User: The target is a bacterial cyclic nucleotide-binding protein.

Target sequence: MALDDDIALLARVPLFASLGGEPVRLLAFSAETRFLRAGDVLFKEGQAADCGYVIGEGRISLTNDGGLTDHLAGPGSLIGEMALIIETLRPATATARDPVTVLRIPRALFRRVLTEFPDAAQRVHEDFREKMRATTADLLRVGRLFERG

Starting minibinder sequence: MSKKELLKLLKKELKKERKEAKKNGDEETIELIDELIELVEELEENPDDIKYALEVYEQIEELYEKYKKKGNPRQLLIVQMFYIVFFKIYFGL

Computed backbone of the complex, before any changes:
């Protein structure tokens, strides 16, 4: 994919959209493009994860040993968001359901972006803070119910 | 993956950061990390204690503002990583 297409793709991901134009360009420039044929396994449940993937084209099926979650992720989806932040294990196997293009975003690259663009890092924090305020309002409502009981 | 399992992963990451800070003689970063590890260990004792999770949230916000003001990029990154992982553990994205 052309760099402009990668920039547009990454800008569709809410986490990356919060960063702004310059950090997204760095991600797009530094990301590795990978191609998968239908049936190819991107990663297996239980594997160590050091990166996230953004789907450019195609669909990826996410399944685990229970087989209870058959989630299809499509273009613009970020798979493995936790792995951008800390070392973790893949919670599911990712299998291409049709021809797939993904951008691979290493954890080190995401950490570099947060370090080199402090204003972008602040915007990410503010987005989480906003989500936290909404979630906290729900928790305070539950706490009031417990106080009444 | 359970909250307790995710907290173990967060603590593992903090211990890796602590080891690196110790190699560099960075005592202030060690102190930050030790404070964060203590919070994780208390959360591990009662992973579903929402009241305490809210207290941890408030402490993380105070740490974020403190280290944003100090301007040390590494220390701020550590707090930010903790915040994001904490949020995903307790509140999800």
């Amino acid at each position: 994919m052309a760099l402009d297409d990668d920039i547009a793709l990454l800008a569709r991901v809410p986490l990356f959209a919060s960063l702004g134009g310059e950090p997204v360009r760095l991600l797009a420039f530094s990301a590795e493009t990978r191609f998968l044929r239908a049936g190819d396994v991107l990663f297996k449940e239980g594997q160590a994860a050091d990166c996230g993937y953004v789907i450019g084209e195609g669909r990826i099926s996410l399944t685990n040993d229970g087989g209870l979650t058959d989630h299809l992720a499509g273009p613009g989806s970020l798979i493995g968001e936790m792995a951008l932040i800390i070392e973790t294990l893949r919670p599911a196997t990712a299998t291409a359901r049709d021809p797939v293009t993904v951008l691979r975003i290493p954890r080190a690259l995401f950490r570099r972006v947060l370090t080199e663009f402090p204003d972008a890092a602040q915007r990410v924090h503010e987005d989480f803070r906003e989500k936290m305020r909404a979630t906290t309002a729900d928790l305070l409502r539950v706490g009031r119910l417990f106080e009444r009981g | 993956m359970s909250k307790k399992e995710l907290l173990k992963l967060l603590k593992k990451e903090l211990k890796k950061e602590r080891k690196e800070a110790k190699k560099n003689g960075d005592e202030e970063t060690i102190e930050l990390i030790d404070e964060l590890i203590e919070l994780v260990e208390e959360l591990e004792e009662n992973p579903d204690d929402i009241k305490y999770a809210l207290e941890v949230y408030e402490q993380i916000e105070e740490l974020y503002e403190k280290y944003k003001k100090k301007g040390n990029p590494r220390q701020l990154l550590i707090v930010q990583m903790f915040y994001i992982v904490f949020f995903k553990i307790y509140f999800g994205l």

Advisor: Every structure described here, and every gain, loss or tie in binding, is computed rather than measured.

User: Can I order Leu6Met+Lys16Arg+Leu54Ser without worrying about losing binding?

Advisor: Yes, binding is predicted to hold steady. In the binder's first helix, Met6 gains a contact with target Met82, and Arg16 keeps the salt bridge that lysine made to target Glu87. In the third helix, the small, polar Ser54 gives up leucine's contact with target Leu139. Gain and loss may cancel. The starting design remains the parent, the best design so far.

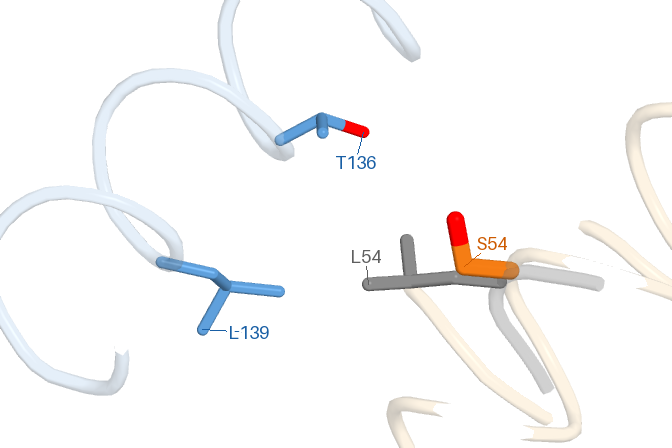
Leu54Ser near target Thr136 and Leu139, with the old side chain gray, the new one orange and target residues blue. Here and below, any dashes link polar atoms that lie close in one sampled model; a bond that most other predictions lack is treated as absent in the text.

User: Report the expected binding outcome of Ile50Val relative to the parent.

Advisor: It is predicted to be comparable. Neither isoleucine nor the shorter valine makes a lasting target contact from this spot in the third helix, so the parent stays.

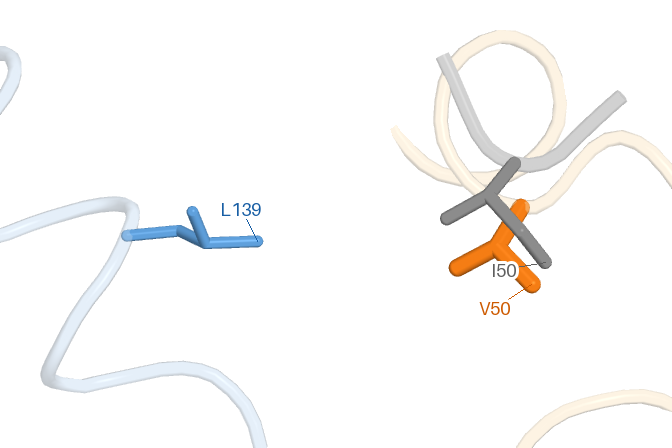
Ile50Val with target Leu139.

User: Does Tyr57Leu+Tyr83Gln+Leu93Ile weaken the interaction with the target?

Advisor: No, the modelled interaction tightens. In the fourth helix, Tyr83 lay against target His125 and Phe128, whereas Gln83 hydrogen bonds to His125 and rests on target Met132. Leu57 only grazes Met132, which its tyrosine packed against, and the terminal Ile93 makes firmer contact with target Lys131. An amide suits a histidine partner, but no single substitution can take the credit. All three carry forward into the new parent.

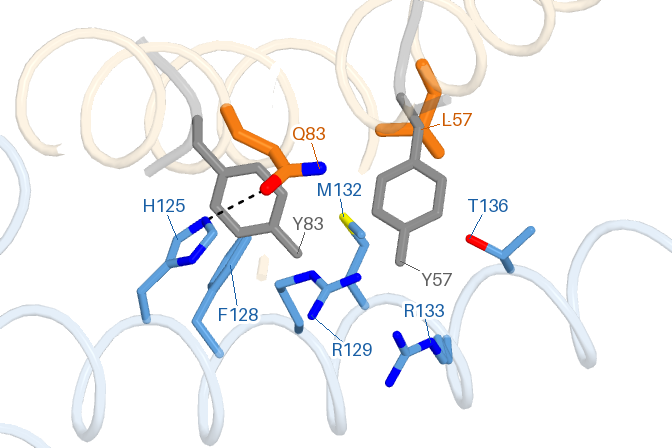
Tyr83Gln and Tyr57Leu with target His125, Phe128, Met132 and Thr136.

User: Estimate whether Leu9Phe improves, impairs or maintains binding.

Advisor: It improves predicted binding. From the binder's first helix, leucine touched only Thr88 in a target loop, while phenylalanine spans Glu87, Thr88 and Leu89. The broad ring probably helps by covering more of that loop. Phe9 joins the parent.

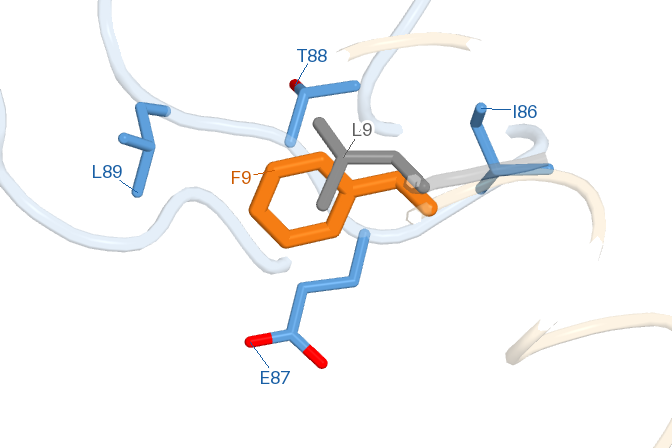
Leu9Phe beside target Ile86, Glu87, Thr88 and Leu89.

User: Is Glu61Asp safe to order without losing binding?

Advisor: No, binding is expected to drop. Asp61, in the third helix, keeps the salt bridge to target Arg129, but binder Tyr64 and Gln80 lose their hydrogen bonds to target Gln122. The shorter side chain may shift the helices as it reaches for the arginine. The parent keeps Glu61.

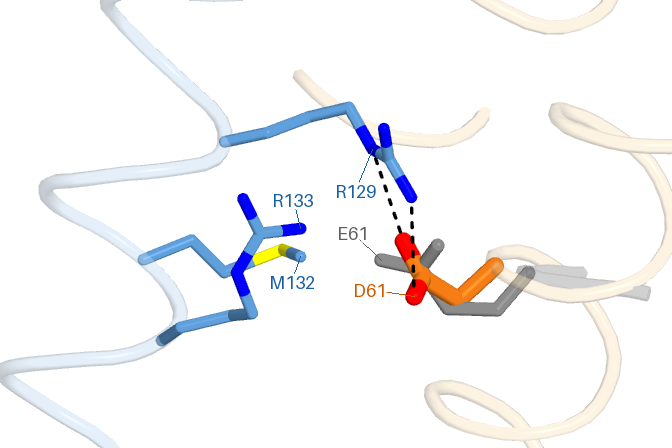
Glu61Asp with target Arg129, Met132 and Arg133.

User: What is the expected outcome of Glu58Asp relative to the parent?

Advisor: Predicted binding is severely impaired, and the variant cannot be placed reliably on the target. Binder Glu58 has no persistent target contact in this parent, so the contacts do not explain the result. Aspartate is less favorable in helices than glutamate, but that is only a possible cause. Glu58 stays.

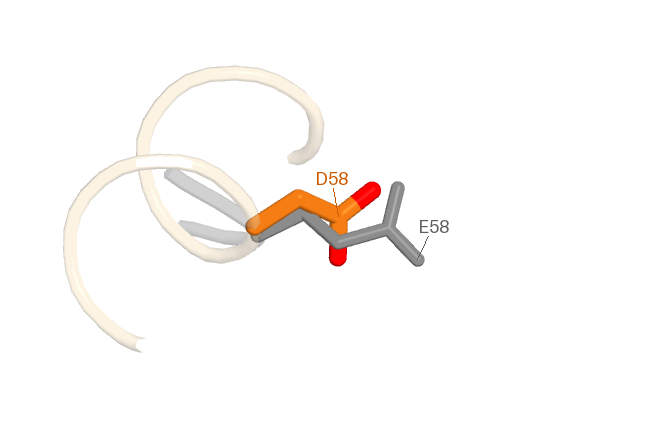
Glu58Asp laid onto the parent's pose, with no target residue close enough to be drawn.

User: Does Tyr64Phe weaken the interaction?

Advisor: Yes, the prediction is far weaker, with no dependable bound arrangement. Tyr64, in the third helix, lies against target His125 and Arg129 and hydrogen bonds to target Gln122. Phenylalanine lacks the hydroxyl, which suggests that this bond matters in the present surroundings, where binder Gln80 also engages Gln122. The parent is unchanged.

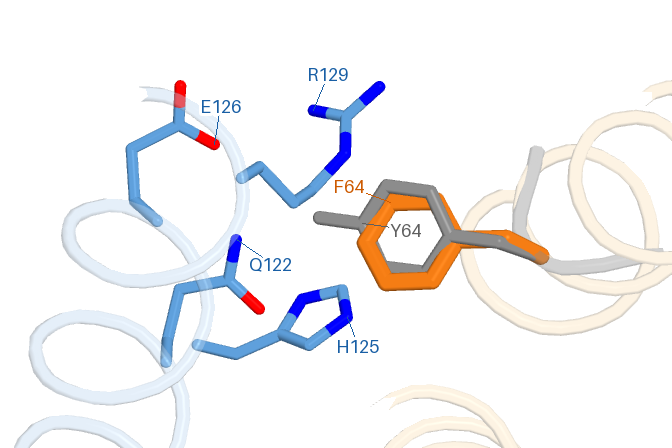
Tyr64Phe laid onto the parent's pose, near target Gln122, His125 and Arg129.

User: Would Leu10Met+Phe87Asn improve, impair or maintain binding?

Advisor: It is predicted to impair binding. Met10 brushes target Ile86, just as leucine did. In the fourth helix, Asn87 still touches target Phe128 and Met132 but loses phenylalanine's contact with Thr135, and binder Gln83 and Val85 also lose some packing. A polar amide may sit poorly against these greasy residues, although the two substitutions cannot be separated. Neither is kept.

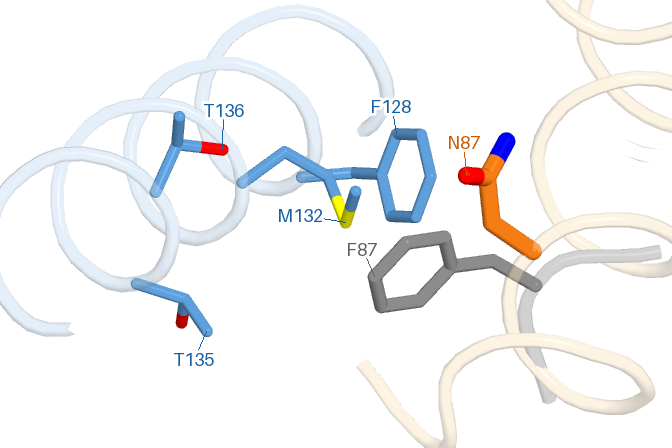
Phe87Asn with target Phe128, Met132 and Thr135.

User: Can I order Leu6Ala+Leu10His+Lys12Gln and expect binding to hold?

Advisor: No, a large drop is predicted. All three lie in the binder's first helix. Ala6 loses a light touch on target Thr88, His10 only skims target Ile86 and Glu87, and neutral Gln12 gives up lysine's salt bridge to Glu87. Farther away, binder Tyr64 and Gln80 lose their hydrogen bonds to target Gln122. Removing two leucines may unsettle the helix's packing, but the cause is not isolated. The parent stands.

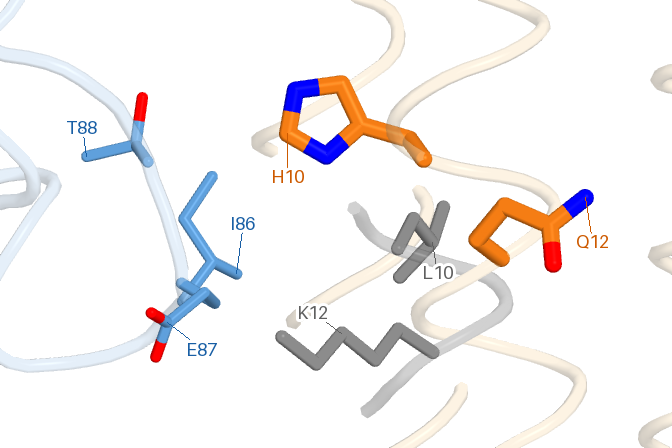
Leu10His and Lys12Gln beside target Ile86, Glu87 and Thr88.

User: Report the expected outcome of Phe87Arg+Lys88Glu against the parent.

Advisor: Binding is predicted to be greatly impaired, and no trustworthy complex emerges. Binder Phe87 rested on target Phe128, Met132 and Thr135, while Lys88 touched target Met82 and paired with target Glu81. The variant would put a charge on a largely nonpolar patch and an acid beside another acid. Either could be responsible, and both are dropped.

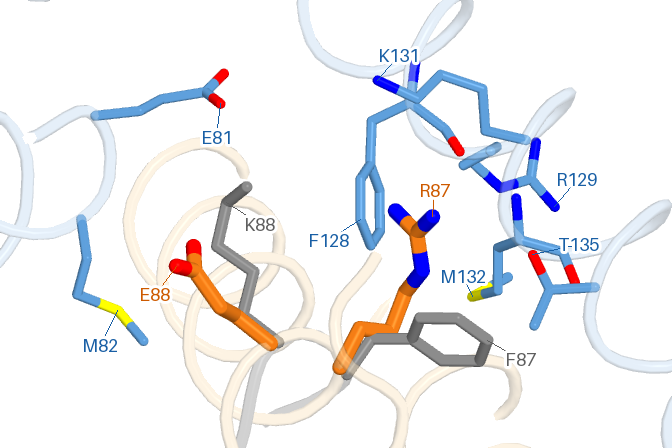
Phe87Arg and Lys88Glu laid onto the parent's pose, near target Glu81, Met82, Phe128 and Met132.

User: Does Pro73Met+Gln80His weaken the interaction?

Advisor: Yes, it weakens greatly in the prediction, leaving the binder's placement uncertain. Both sit in the fourth helix, where Pro73 grazed target Pro118, and Gln80 hydrogen bonded to target Gln122 and leaned on His125. A rigid imidazole may fit that space badly, or losing proline may alter the start of the helix. The parent keeps both original residues.

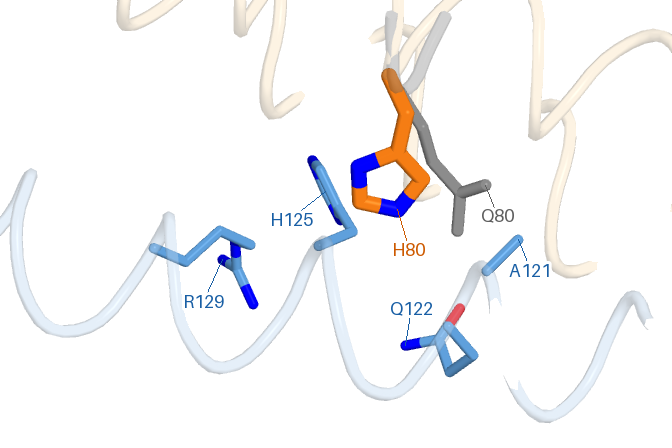
Gln80His laid onto the parent's pose, near target Ala121, Gln122 and His125.

User: Estimate the effect of Glu65Met+Ile84Leu on binding.

Advisor: It sharply impairs predicted binding. Binder Glu65 formed a salt bridge with target Arg129, which uncharged methionine hardly reaches. Leu84 keeps isoleucine's contact with target Phe128 but loses the one with His125. The lost charge pair or the differently branched side chain could explain the drop, and the parent stays.

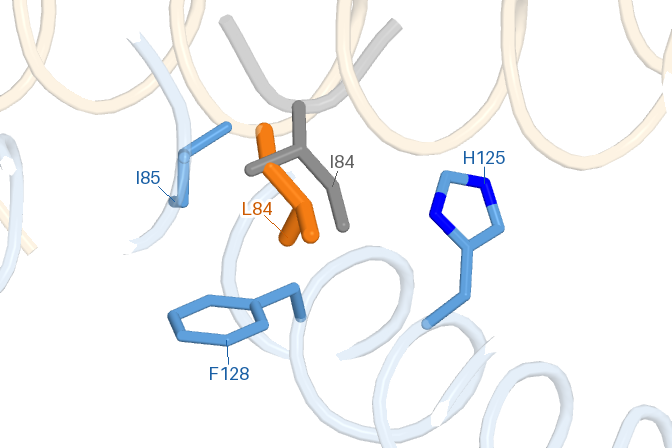
Ile84Leu with target Ile85, His125 and Phe128.

User: Can I order Glu65Leu+Phe91Tyr without risking binding?

Advisor: No, binding is expected to fall steeply, with no credible docked structure. Leu65 cannot make glutamate's salt bridge to target Arg129, and Tyr91 adds a hydroxyl to a ring that rested on target Leu139. Both variants that make position 65 nonpolar fare badly on this parent, but each carries another substitution, so the blame is uncertain. Neither change is kept.

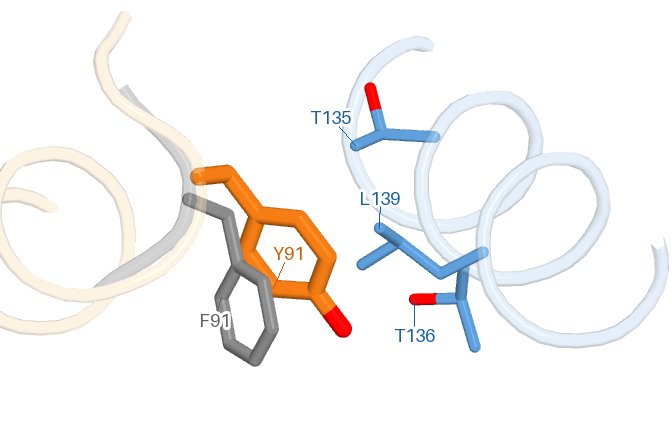
Phe91Tyr laid onto the parent's pose, near target Thr135, Thr136 and Leu139.

User: How is Tyr64Phe+Gln80Val expected to compare with the parent?

Advisor: Predicted binding is improved. Both binder residues give up their hydrogen bonds to target Gln122. Phe64 instead packs against Gln122 and His125, and Val80 settles onto target Val124. Binder Leu54 and Leu57 gain packing on target Thr136 and Met132, while the salt bridges from binder Lys12 and Glu65 disappear.

Since Tyr64Phe alone fared so badly, Val80 evidently changes what position 64 needs. A nonpolar pair may work where a mixed pair does not, though valine is never tried alone. Both enter the parent.

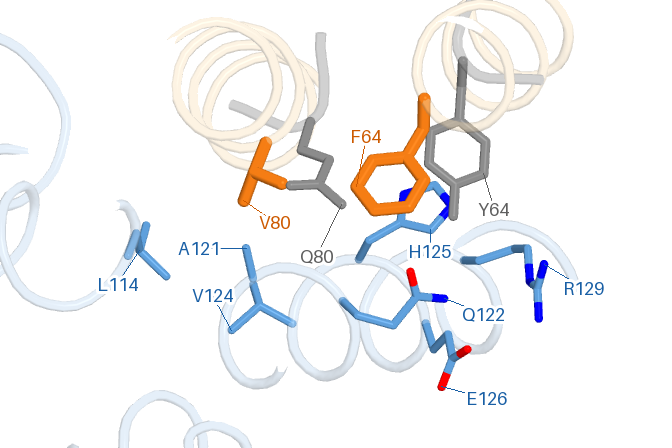
Tyr64Phe and Gln80Val with target Gln122, Val124 and His125.

User: Does Phe87Ala weaken the interaction?

Advisor: No, it is predicted to tighten. Ala87 still touches target Phe128 and Met132, giving up the ring's contact with Lys131. Binder Phe86 and Phe91 now reach Met132, and Ile93 reaches Phe128, although Lys88 loses its salt bridge to target Glu81. A small nonpolar residue seems to let its neighbors close in, without the polarity of the earlier asparagine and arginine. Ala87 carries forward.

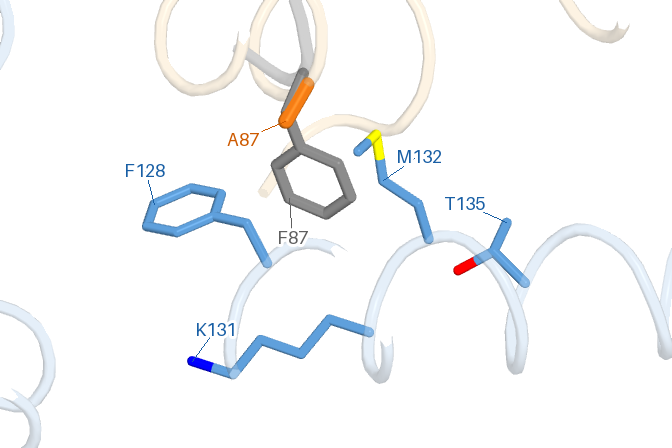
Phe87Ala with target Phe128, Lys131, Met132 and Thr135.

User: Estimate whether Glu61Tyr improves, impairs or maintains binding.

Advisor: It maintains predicted binding. Binder Glu61 forms salt bridges with target Arg129 and Arg133, whereas tyrosine lies against His125 and Arg129. Ring packing may make up for the lost charge pairs. Together with the aspartate result, this suggests that reach matters more here than charge alone. The parent retains Glu61.

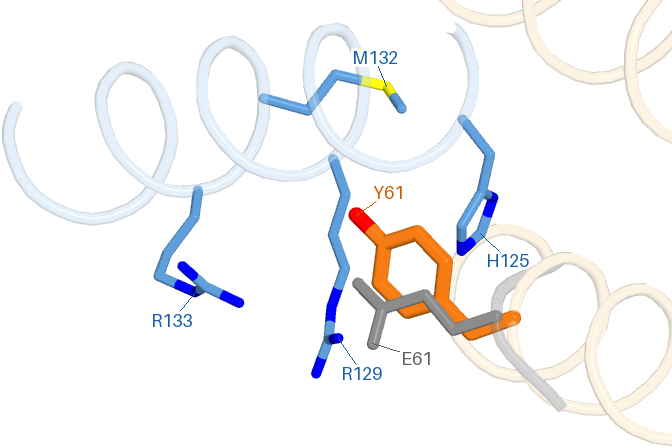
Glu61Tyr with target His125, Arg129 and Arg133.

User: Could I order Glu58Lys without losing binding?

Advisor: Yes, binding is expected to stay about level. In the current parent, binder Glu58 pairs with target Arg133, while lysine finds no stable partner. That bridge appears dispensable, so the earlier aspartate result is unlikely to reflect a need for it. The parent is unchanged.

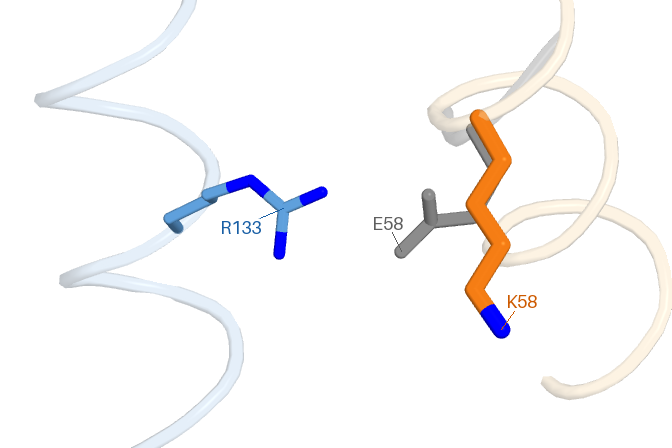
Glu58Lys near target Arg133.

User: Report the expected binding outcome of Phe64Lys relative to the parent.

Advisor: It is heavily impaired in the prediction, with no reliable binding position. Binder Phe64 lies against target Gln122 and His125. A flexible, charged lysine probably cannot replace that flat surface, particularly near the nonpolar binder Val80. Phe64 stays.

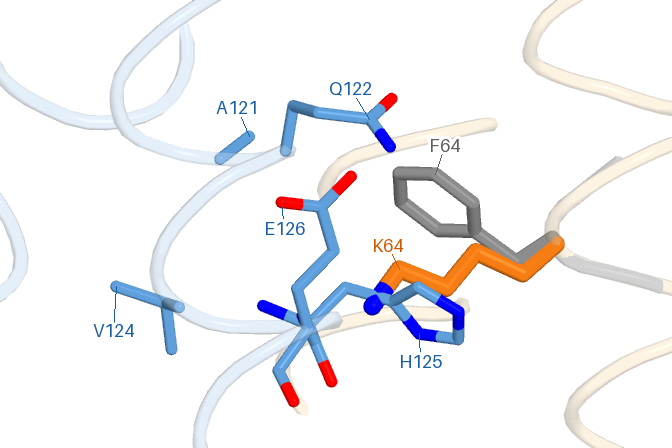
Phe64Lys laid onto the parent's pose, near target Gln122, Val124 and His125.

User: Which design is best overall, and what does this target want from a binder?

Advisor: The best carries Leu9Phe+Tyr57Leu+Tyr64Phe+Gln80Val+Tyr83Gln+Phe87Ala+Leu93Ile. Its predicted binding is far better than the starting design's, and its interface is modelled with confidence.

Final sequence: MSKKELLKFLKKELKKERKEAKKNGDEETIELIDELIELVEELEENPDDIKYALEVLEQIEELFEKYKKKGNPRQLLIVVMFQIVFAKIYFGI

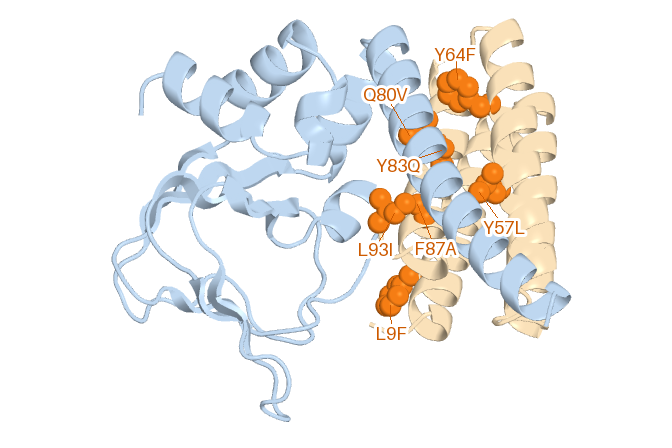
The final complex, with the target pale blue, the binder pale orange and side chains that differ from the start as orange spheres.

The predictions favor a mostly nonpolar face on the binder's fourth helix. Leu77, Val80, Met81, Ile84 and Val85 cover target Met82, Ile85, Ile86, Leu114 and Val124. Position 87 does best small and nonpolar, with Phe86, Phe91 and Ile93 gathering around target Phe128 and Met132. Gln83 supplies hydrogen bonding to target His125, though its own contribution is not isolated.

In the other binder helices, they favor a broad ring at position 9 against target Thr88 and Leu89, and an aromatic at 64 against target His125, matched to position 80: tyrosine with glutamine or, better, phenylalanine with valine. Binder Glu13 and Glu17 pair with target Arg111, and Lys16 with target Glu87. The salt bridges from binder positions 58 and 61 appear replaceable.

The predictions argue against aspartate at binder position 58 or 61, lysine at 64, and phenylalanine at 64 while glutamine remains at 80. With less certainty, because these come in combinations, they also disfavor polar or charged residues at 87, an acid at 88, histidine at 80, nonpolar residues at 65 and loss of the first helix's leucines at 6 and 10 together.